# Edits to a minibinder against SufU

The target was the Fe-S cluster assembly sulfur transfer protein SufU, from an unclassified Ligilactobacillus.

Target sequence: MEWDELSELYGQVIIERAQDPRWFHPLKGSVQRAVVNPTCGDAFTVAVTWDSNRITGVAITAGDGCMIARAAAAVVCNLVDHQPVEEAQARLRAFTALVTHKRALTTEEQEKLGDGMAFTGVARFPVRVKCALLACEGVQRIIDSNSSR

Starting binder, a 64-residue minibinder: GPSREERIKYEIAKQFIRDADIFPELKREVEELVAALEAGDDEEFKRRLRAAEDLFAELSRAAQ

Modelled complex:
Amino acid sequence: MEWDELSELYGQVIIERAQDPRWFHPLKGSVQRAVVNPTCGDAFTVAVTWDSNRITGVAITAGDGCMIARAAAAVVCNLVDHQPVEEAQARLRAFTALVTHKRALTTEEQEKLGDGMAFTGVARFPVRVKCALLACEGVQRIIDSNSSR
Amino acid sequence: GPSREERIKYEIAKQFIRDADIFPELKREVEELVAALEAGDDEEFKRRLRAAEDLFAELSRAAQ
């Protein structure tokens, strides 16, 4: 494993987002879901509020994870906060595609992901892909099962 | 204060200290990583980081 690949994984944006406390707090009136990666012990409780078709709040209300998991949780919360549910879903699909390297992202998707583009290198580290997707899966499950589509 | 690169290395070491609580097999590699950080030995830090990430990946795969 080359240093350049490692430095891409542990870049400035990932480290800064892993330390960002903005999204780690209680969220009253939320629907909550625990998500766990049993292989490495990452676990979060993800929380979402919405009215009709717009997300009004998102947070990680409990738990902890590796740097990659915490950074991705912060980026995911930022991507979906105050978005229409359908836009949040599209952004989460784009983030998943980026992290798994399943398809190229359009220029528009790249612009919408913003700091989420720092996760481009995660696909080279399959074990860290699960870390990066933990919070994303939690938010998806909440909004998919509770949205009025 | 410490340079941006020093802060990055410090945060990486903290991550692996946490990982070693999950996988005790990492403890020796994490001790060597921390020692390289404290010594300011960048080339040794890179070697130990590569070893630690590879071992973590192996241990995580085996635990599935």

All structures and binding effects described here were computed, and none was measured.

## The binder's C-terminus and its first and third helices

Step 1 modified the binder through Q to V at position 64, and its predicted affinity held steady. The edit made the C-terminal residue hydrophobic, but neither version settled reliably on the target, so there were no contacts to compare. The starting design remained the current lead.

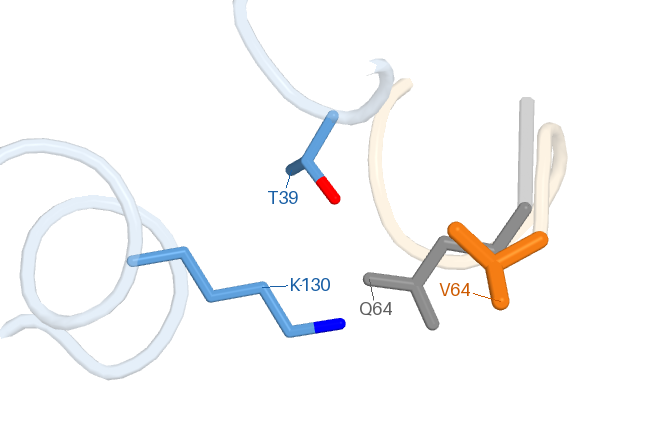
Q to V at binder position 64 near target T39 and K130, with the old side chain gray, the new one orange and target residues blue. Here and below, any dashes link polar atoms that lie close in one sampled model; only those that persist from model to model count as bonds in the text.

In step 2, Q to L at position 64 seemed inconsequential for predicted binding. The larger hydrophobic side chain also left the binding mode undefined, and it was not kept.

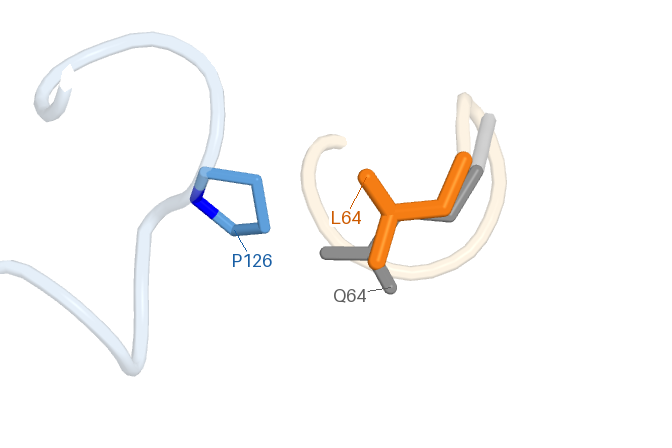
Q to L at position 64 near target P126, with the old binder overlaid on the new pose.

Step 3 evaluated R to Y at position 18 together with I to E at position 22, and the pair was predicted to hurt binding. Both edits made helix 1 more negative, but without a dependable pose, contacts could not explain the loss. The pair was dropped.

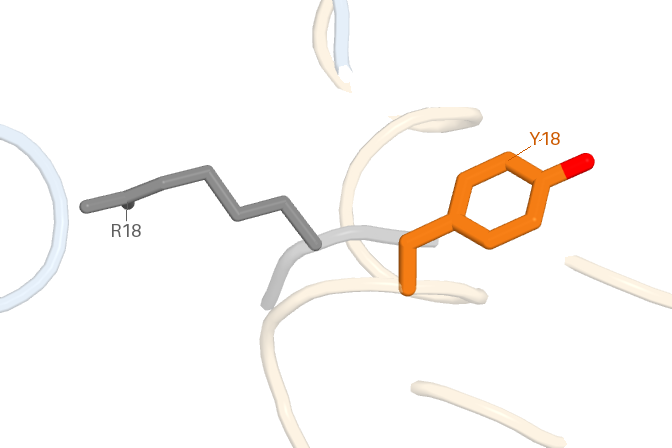
R to Y at position 18, with the old binder overlaid on the new pose and no target residue close enough to draw.

For step 4, the model suggested that D to M at position 54 had little effect on recognition of the target. Replacing this helix 3 acid with a flexible, nonpolar side chain left the placement uncertain, so the aspartate stayed.

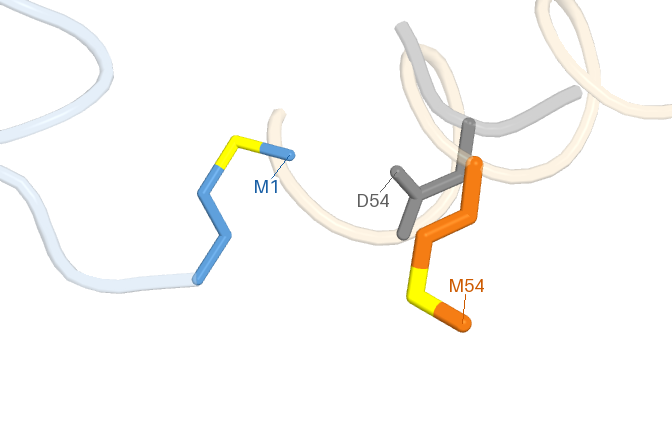
D to M at position 54, beside target M1.

The step 5 variant, A to K at position 57, had a predicted affinity similar to that of the current lead. A long, positive side chain on helix 3 gave no clearer pose than alanine had, and it was set aside.

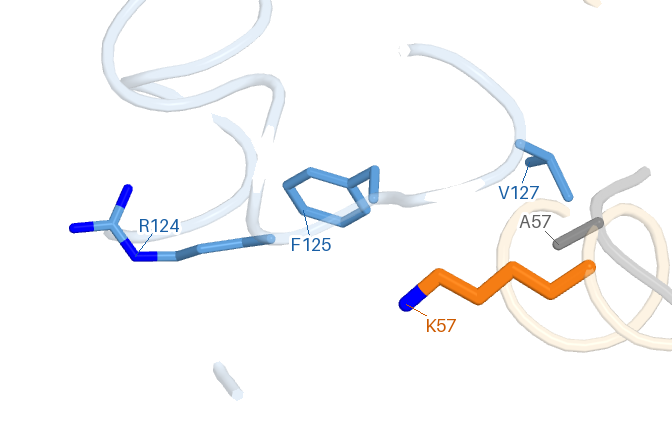
A to K at position 57, with target R124, F125 and V127.

In step 6, the computed binding call for I to E at position 22, on its own, was a large gain. The binder now had a credible pose, yet E22 on helix 1 only grazed target T39, too little to explain the result. Since the same edit had been part of the unfavorable pair in step 3, tyrosine at position 18 was probably the liability there. This variant became the current lead.

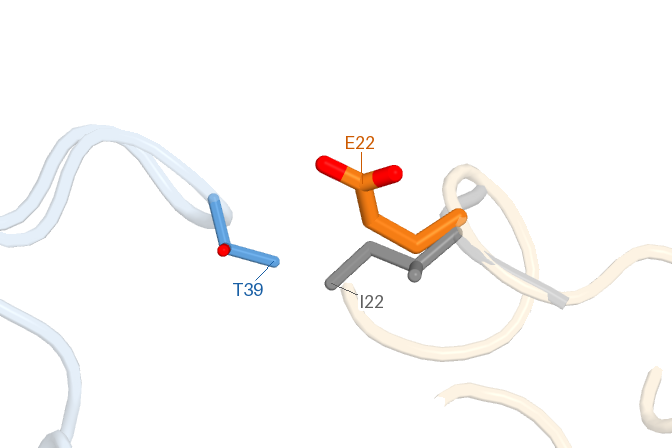
I to E at position 22 near target T39, with the old binder overlaid on the new pose.

## Helix 3 against target L6 and the stretch around F125

Step 7 introduced L to E at position 49 and A to L at position 57, and predicted affinity fell sharply. Binder L49 had rested on target L6, and binder A57 against target R124 and F125. The variant had no reliable pose and was discarded. Charge on a hydrophobic patch or bulk in a tight space could each have been responsible.

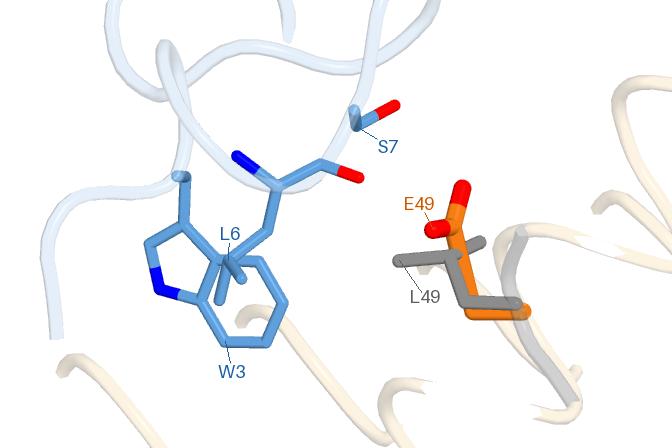
L to E at position 49 with target W3, L6 and S7, the variant overlaid on the earlier pose.

In step 8, R to K at position 50 with R to M at position 61 appeared strongly unfavorable to predicted binding. Binder R50 had only brushed target L6, while binder R61 had lain against target P126. The pose became uncertain, and those modest contacts did not reveal which edit mattered. Both arginines were retained.

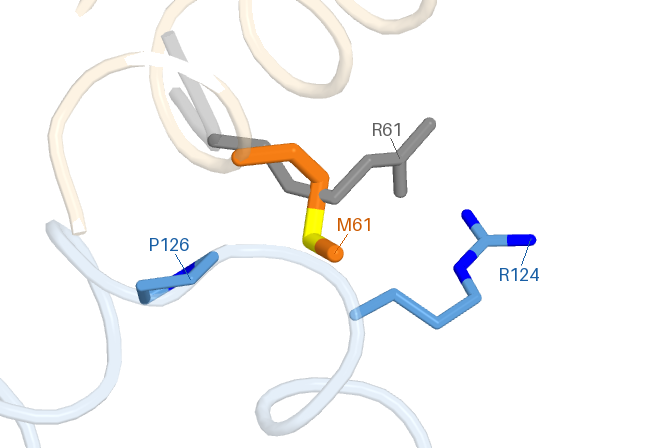
R to M at position 61, with target R124 and P126.

Step 9 evaluated A to K at position 57 again, now in the current lead, where it was predicted to hurt binding badly. The alanine's packing against target R124 and F125 gave way to an undefined pose. Lysine probably crowded that spot and brought positive charge near R124, whereas in step 5 there had been no settled interface to disrupt. Alanine stayed.

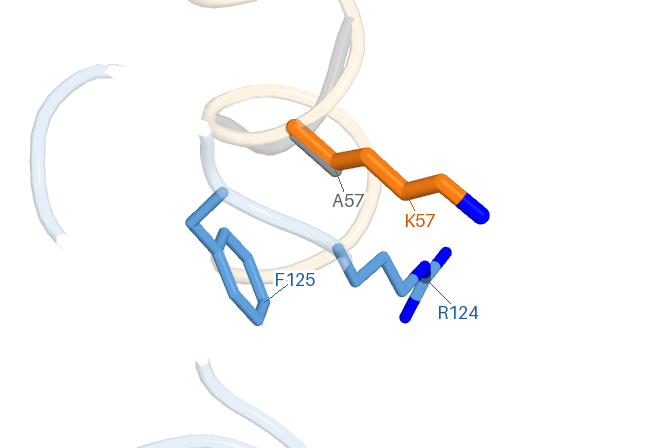
A to K at position 57 with target R124 and F125, the variant overlaid on the earlier pose.

For step 10, the model suggested that E to D at position 5 with R to M at position 61 greatly hindered recognition. Binder E5, on helix 1, had touched target M1, and binder R61 had touched target P126. The variant lacked a dependable pose and was dropped. Methionine at 61 was a suspect, being shared with step 8, but it was never tested alone.

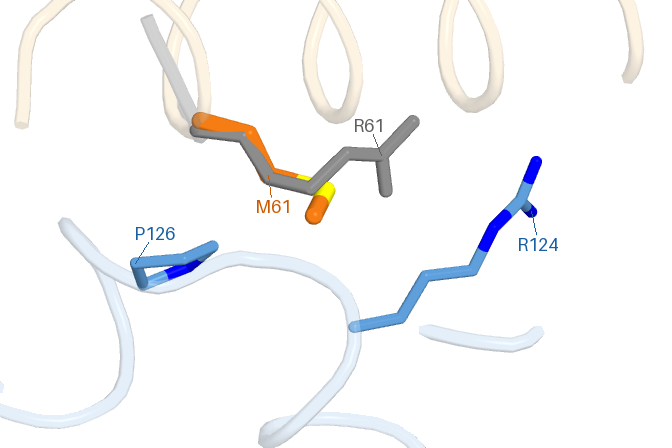
R to M at position 61 with target R124 and P126, the variant overlaid on the earlier pose.

The step 11 variant, L to D at position 49, had a much lower predicted affinity than the current lead. This single edit removed the leucine that met target L6 and left no clear binding mode. A short, charged side chain was presumably a poor partner for that nonpolar surface, and it was not kept.

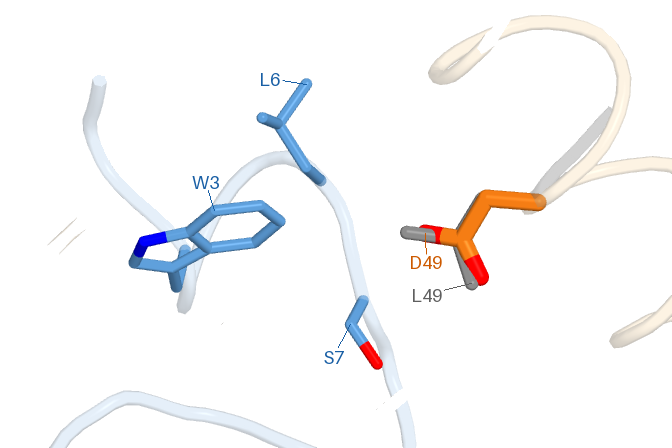
L to D at position 49 with target W3, L6 and S7, the variant overlaid on the earlier pose.

In step 12, the computed call for F to Y at position 56 was a large loss. Binder F56 had nestled among target L9, F125, V127 and R128, and with tyrosine the pose was no longer trustworthy. The site likely offered the added hydroxyl too little room or no hydrogen-bond partner. Phenylalanine was retained.

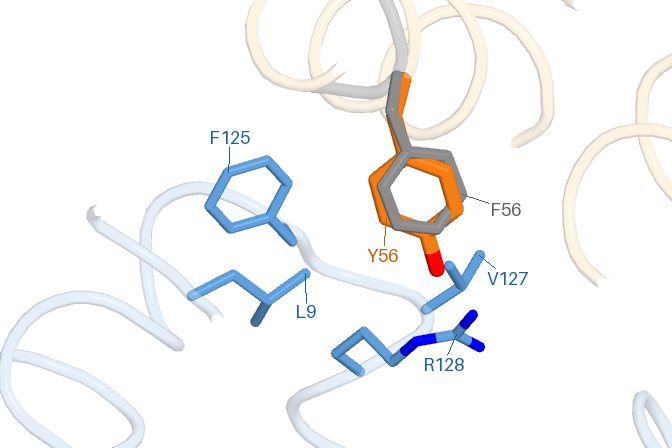
F to Y at position 56 with target L9, F125, V127 and R128, the variant overlaid on the earlier pose.

Step 13 altered the binder through L to I at position 49, and predicted affinity dropped steeply. Again the leucine's contact with target L6 gave way to an uncertain pose, so hydrophobicity alone was not enough. Isoleucine branches closer to the backbone and may have fitted the helix or the target less well, though such sensitivity could also have meant a fragile pose. The current lead was unchanged.

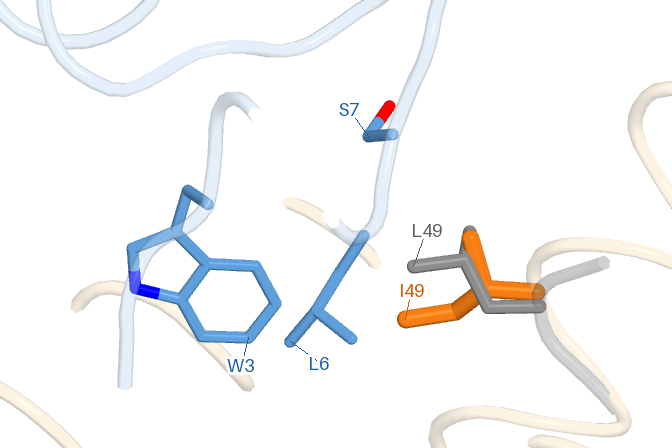
L to I at position 49 with target W3, L6 and S7, the variant overlaid on the earlier pose.

## The surfaces around target S7, Y10 and R128

In step 14, E to V at position 53 with Q to V at position 64 seemed favorable to predicted binding. Binder E53, on helix 3, had packed against target S7 and F125 and hydrogen-bonded to S7 and the backbone of E8, but it also sat near E8's negative charge. Valine kept the packing and shed both the hydrogen bonds and the likely repulsion. At the C-terminus, binder V64 kept the glutamine's contact with target P126 and also reached V127.

Elsewhere, binder K46 formed a salt bridge with target E2, and binder D19 met target Y10. Binder R4 lost its salt bridge to target E16, and binder I8 and I12 left target I15. Neither edit was isolated in this background, and both were carried into the current lead.

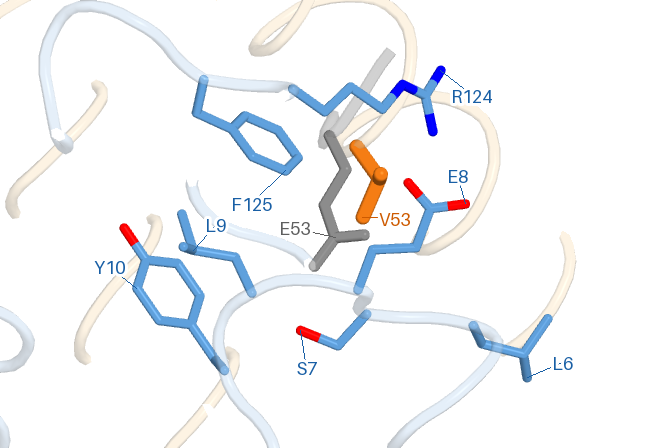
E to V at position 53, with target L6, S7, E8, L9, Y10, R124 and F125.

Step 15 evaluated V to S at position 53, which was predicted to hurt binding severely. Valine had covered target S7 and F125, as glutamate had before it, whereas serine gave no reliable pose. It was probably too small and polar to fill that space, and valine stayed.

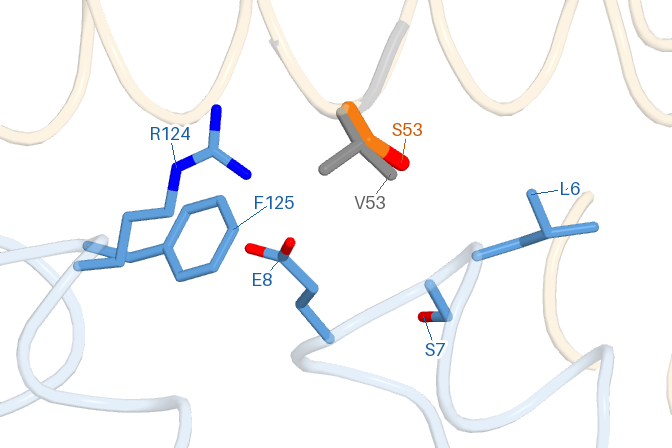
V to S at position 53 with target L6, S7, E8, R124 and F125, the variant overlaid on the earlier pose.

For step 16, the model suggested that F to L at position 16 made little difference to recognition. Both side chains reached from helix 1 to target Y10, so the contact apparently did not require an aromatic ring. The current lead kept phenylalanine.

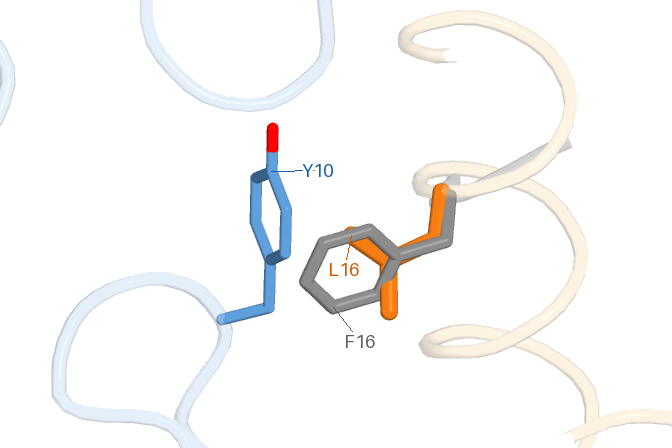
F to L at position 16, against target Y10.

The step 17 variant, V to L at position 53, had a higher predicted affinity than the current lead. Leucine met the same target residues, S7 and F125, and may have filled the space better while also suiting a helix better than valine. Binder I8 regained target I15, and binder D19 stopped packing against target Y10. This variant became the current lead.

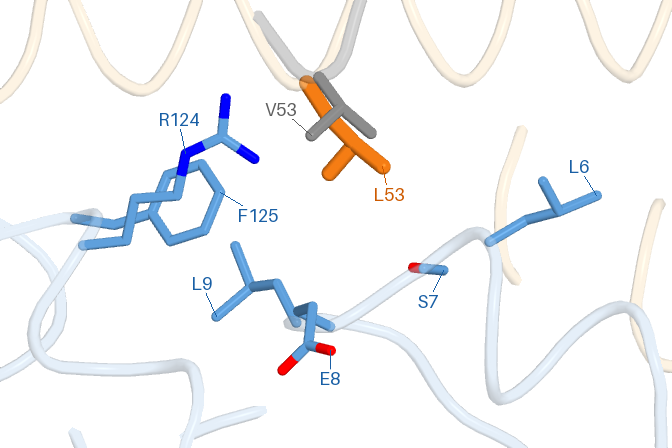
V to L at position 53, with target L6, S7, E8, L9, R124 and F125.

In step 18, the computed call for D to K at position 21 with E to I at position 22 was a large loss. Position 21 had no persistent target contact in either form. Binder E22, however, had by now formed a salt bridge with target R128, while isoleucine merely skimmed target T39. Helix 1 contacts also shifted, with gains at target M1 and Q19, and binder E5, I8 and E11 no longer packing on target W3, Q12 and I15, respectively. The lost salt bridge was a plausible cause, consistent with step 6, but the lysine could have contributed. Neither edit was kept.

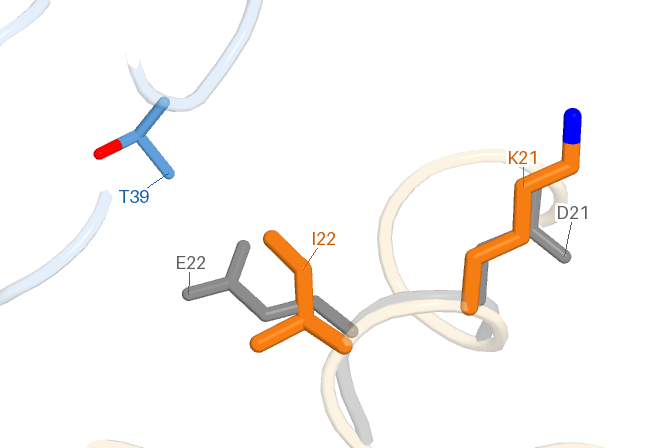
E to I at position 22 and D to K at position 21, with target T39 and the old binder overlaid on the new pose.

## The whole interface

The best design came from step 17 and carried E22, L53 and V64. It had a confidently modelled interface and was predicted to bind far better than the start.

Final binder: GPSREERIKYEIAKQFIRDADEFPELKREVEELVAALEAGDDEEFKRRLRAALDLFAELSRAAV

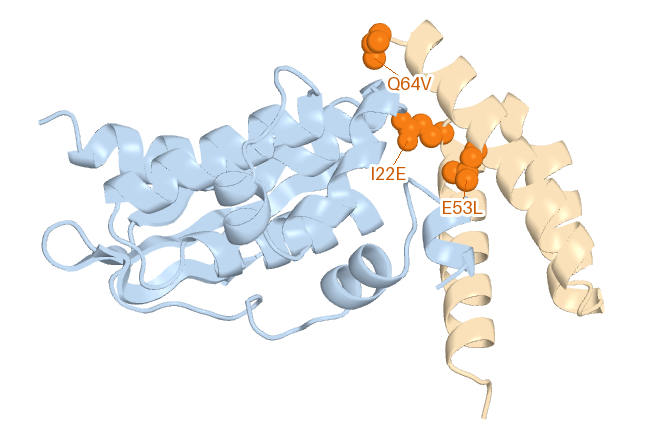
The final complex, with the target pale blue, the binder pale orange and side chains differing from the start as orange spheres.

Against SufU, the predictions favored a close-fitting nonpolar face on helix 3. That meant leucine at 53 over target S7 and F125, phenylalanine at 56 among target L9, F125, V127 and R128, and a small alanine at 57 beside target R124 and F125. They also favored leucine at 49, which in the final model joined binder F45 and K46 against target W3.

On helix 1, they favored glutamate at 22, which paired with target R128 alongside binder D19, and accepted phenylalanine or leucine at 16 against target Y10. Salt bridges from binder R4, K46 and D54 to target E16, E2 and R124, respectively, also appeared in the final model, though their contributions were not isolated.

The predictions argued against aspartate or isoleucine at 49, serine at 53, tyrosine at 56 and lysine at 57. Tyrosine at 18 and methionine at 61 were also disfavored, but only on evidence from paired edits.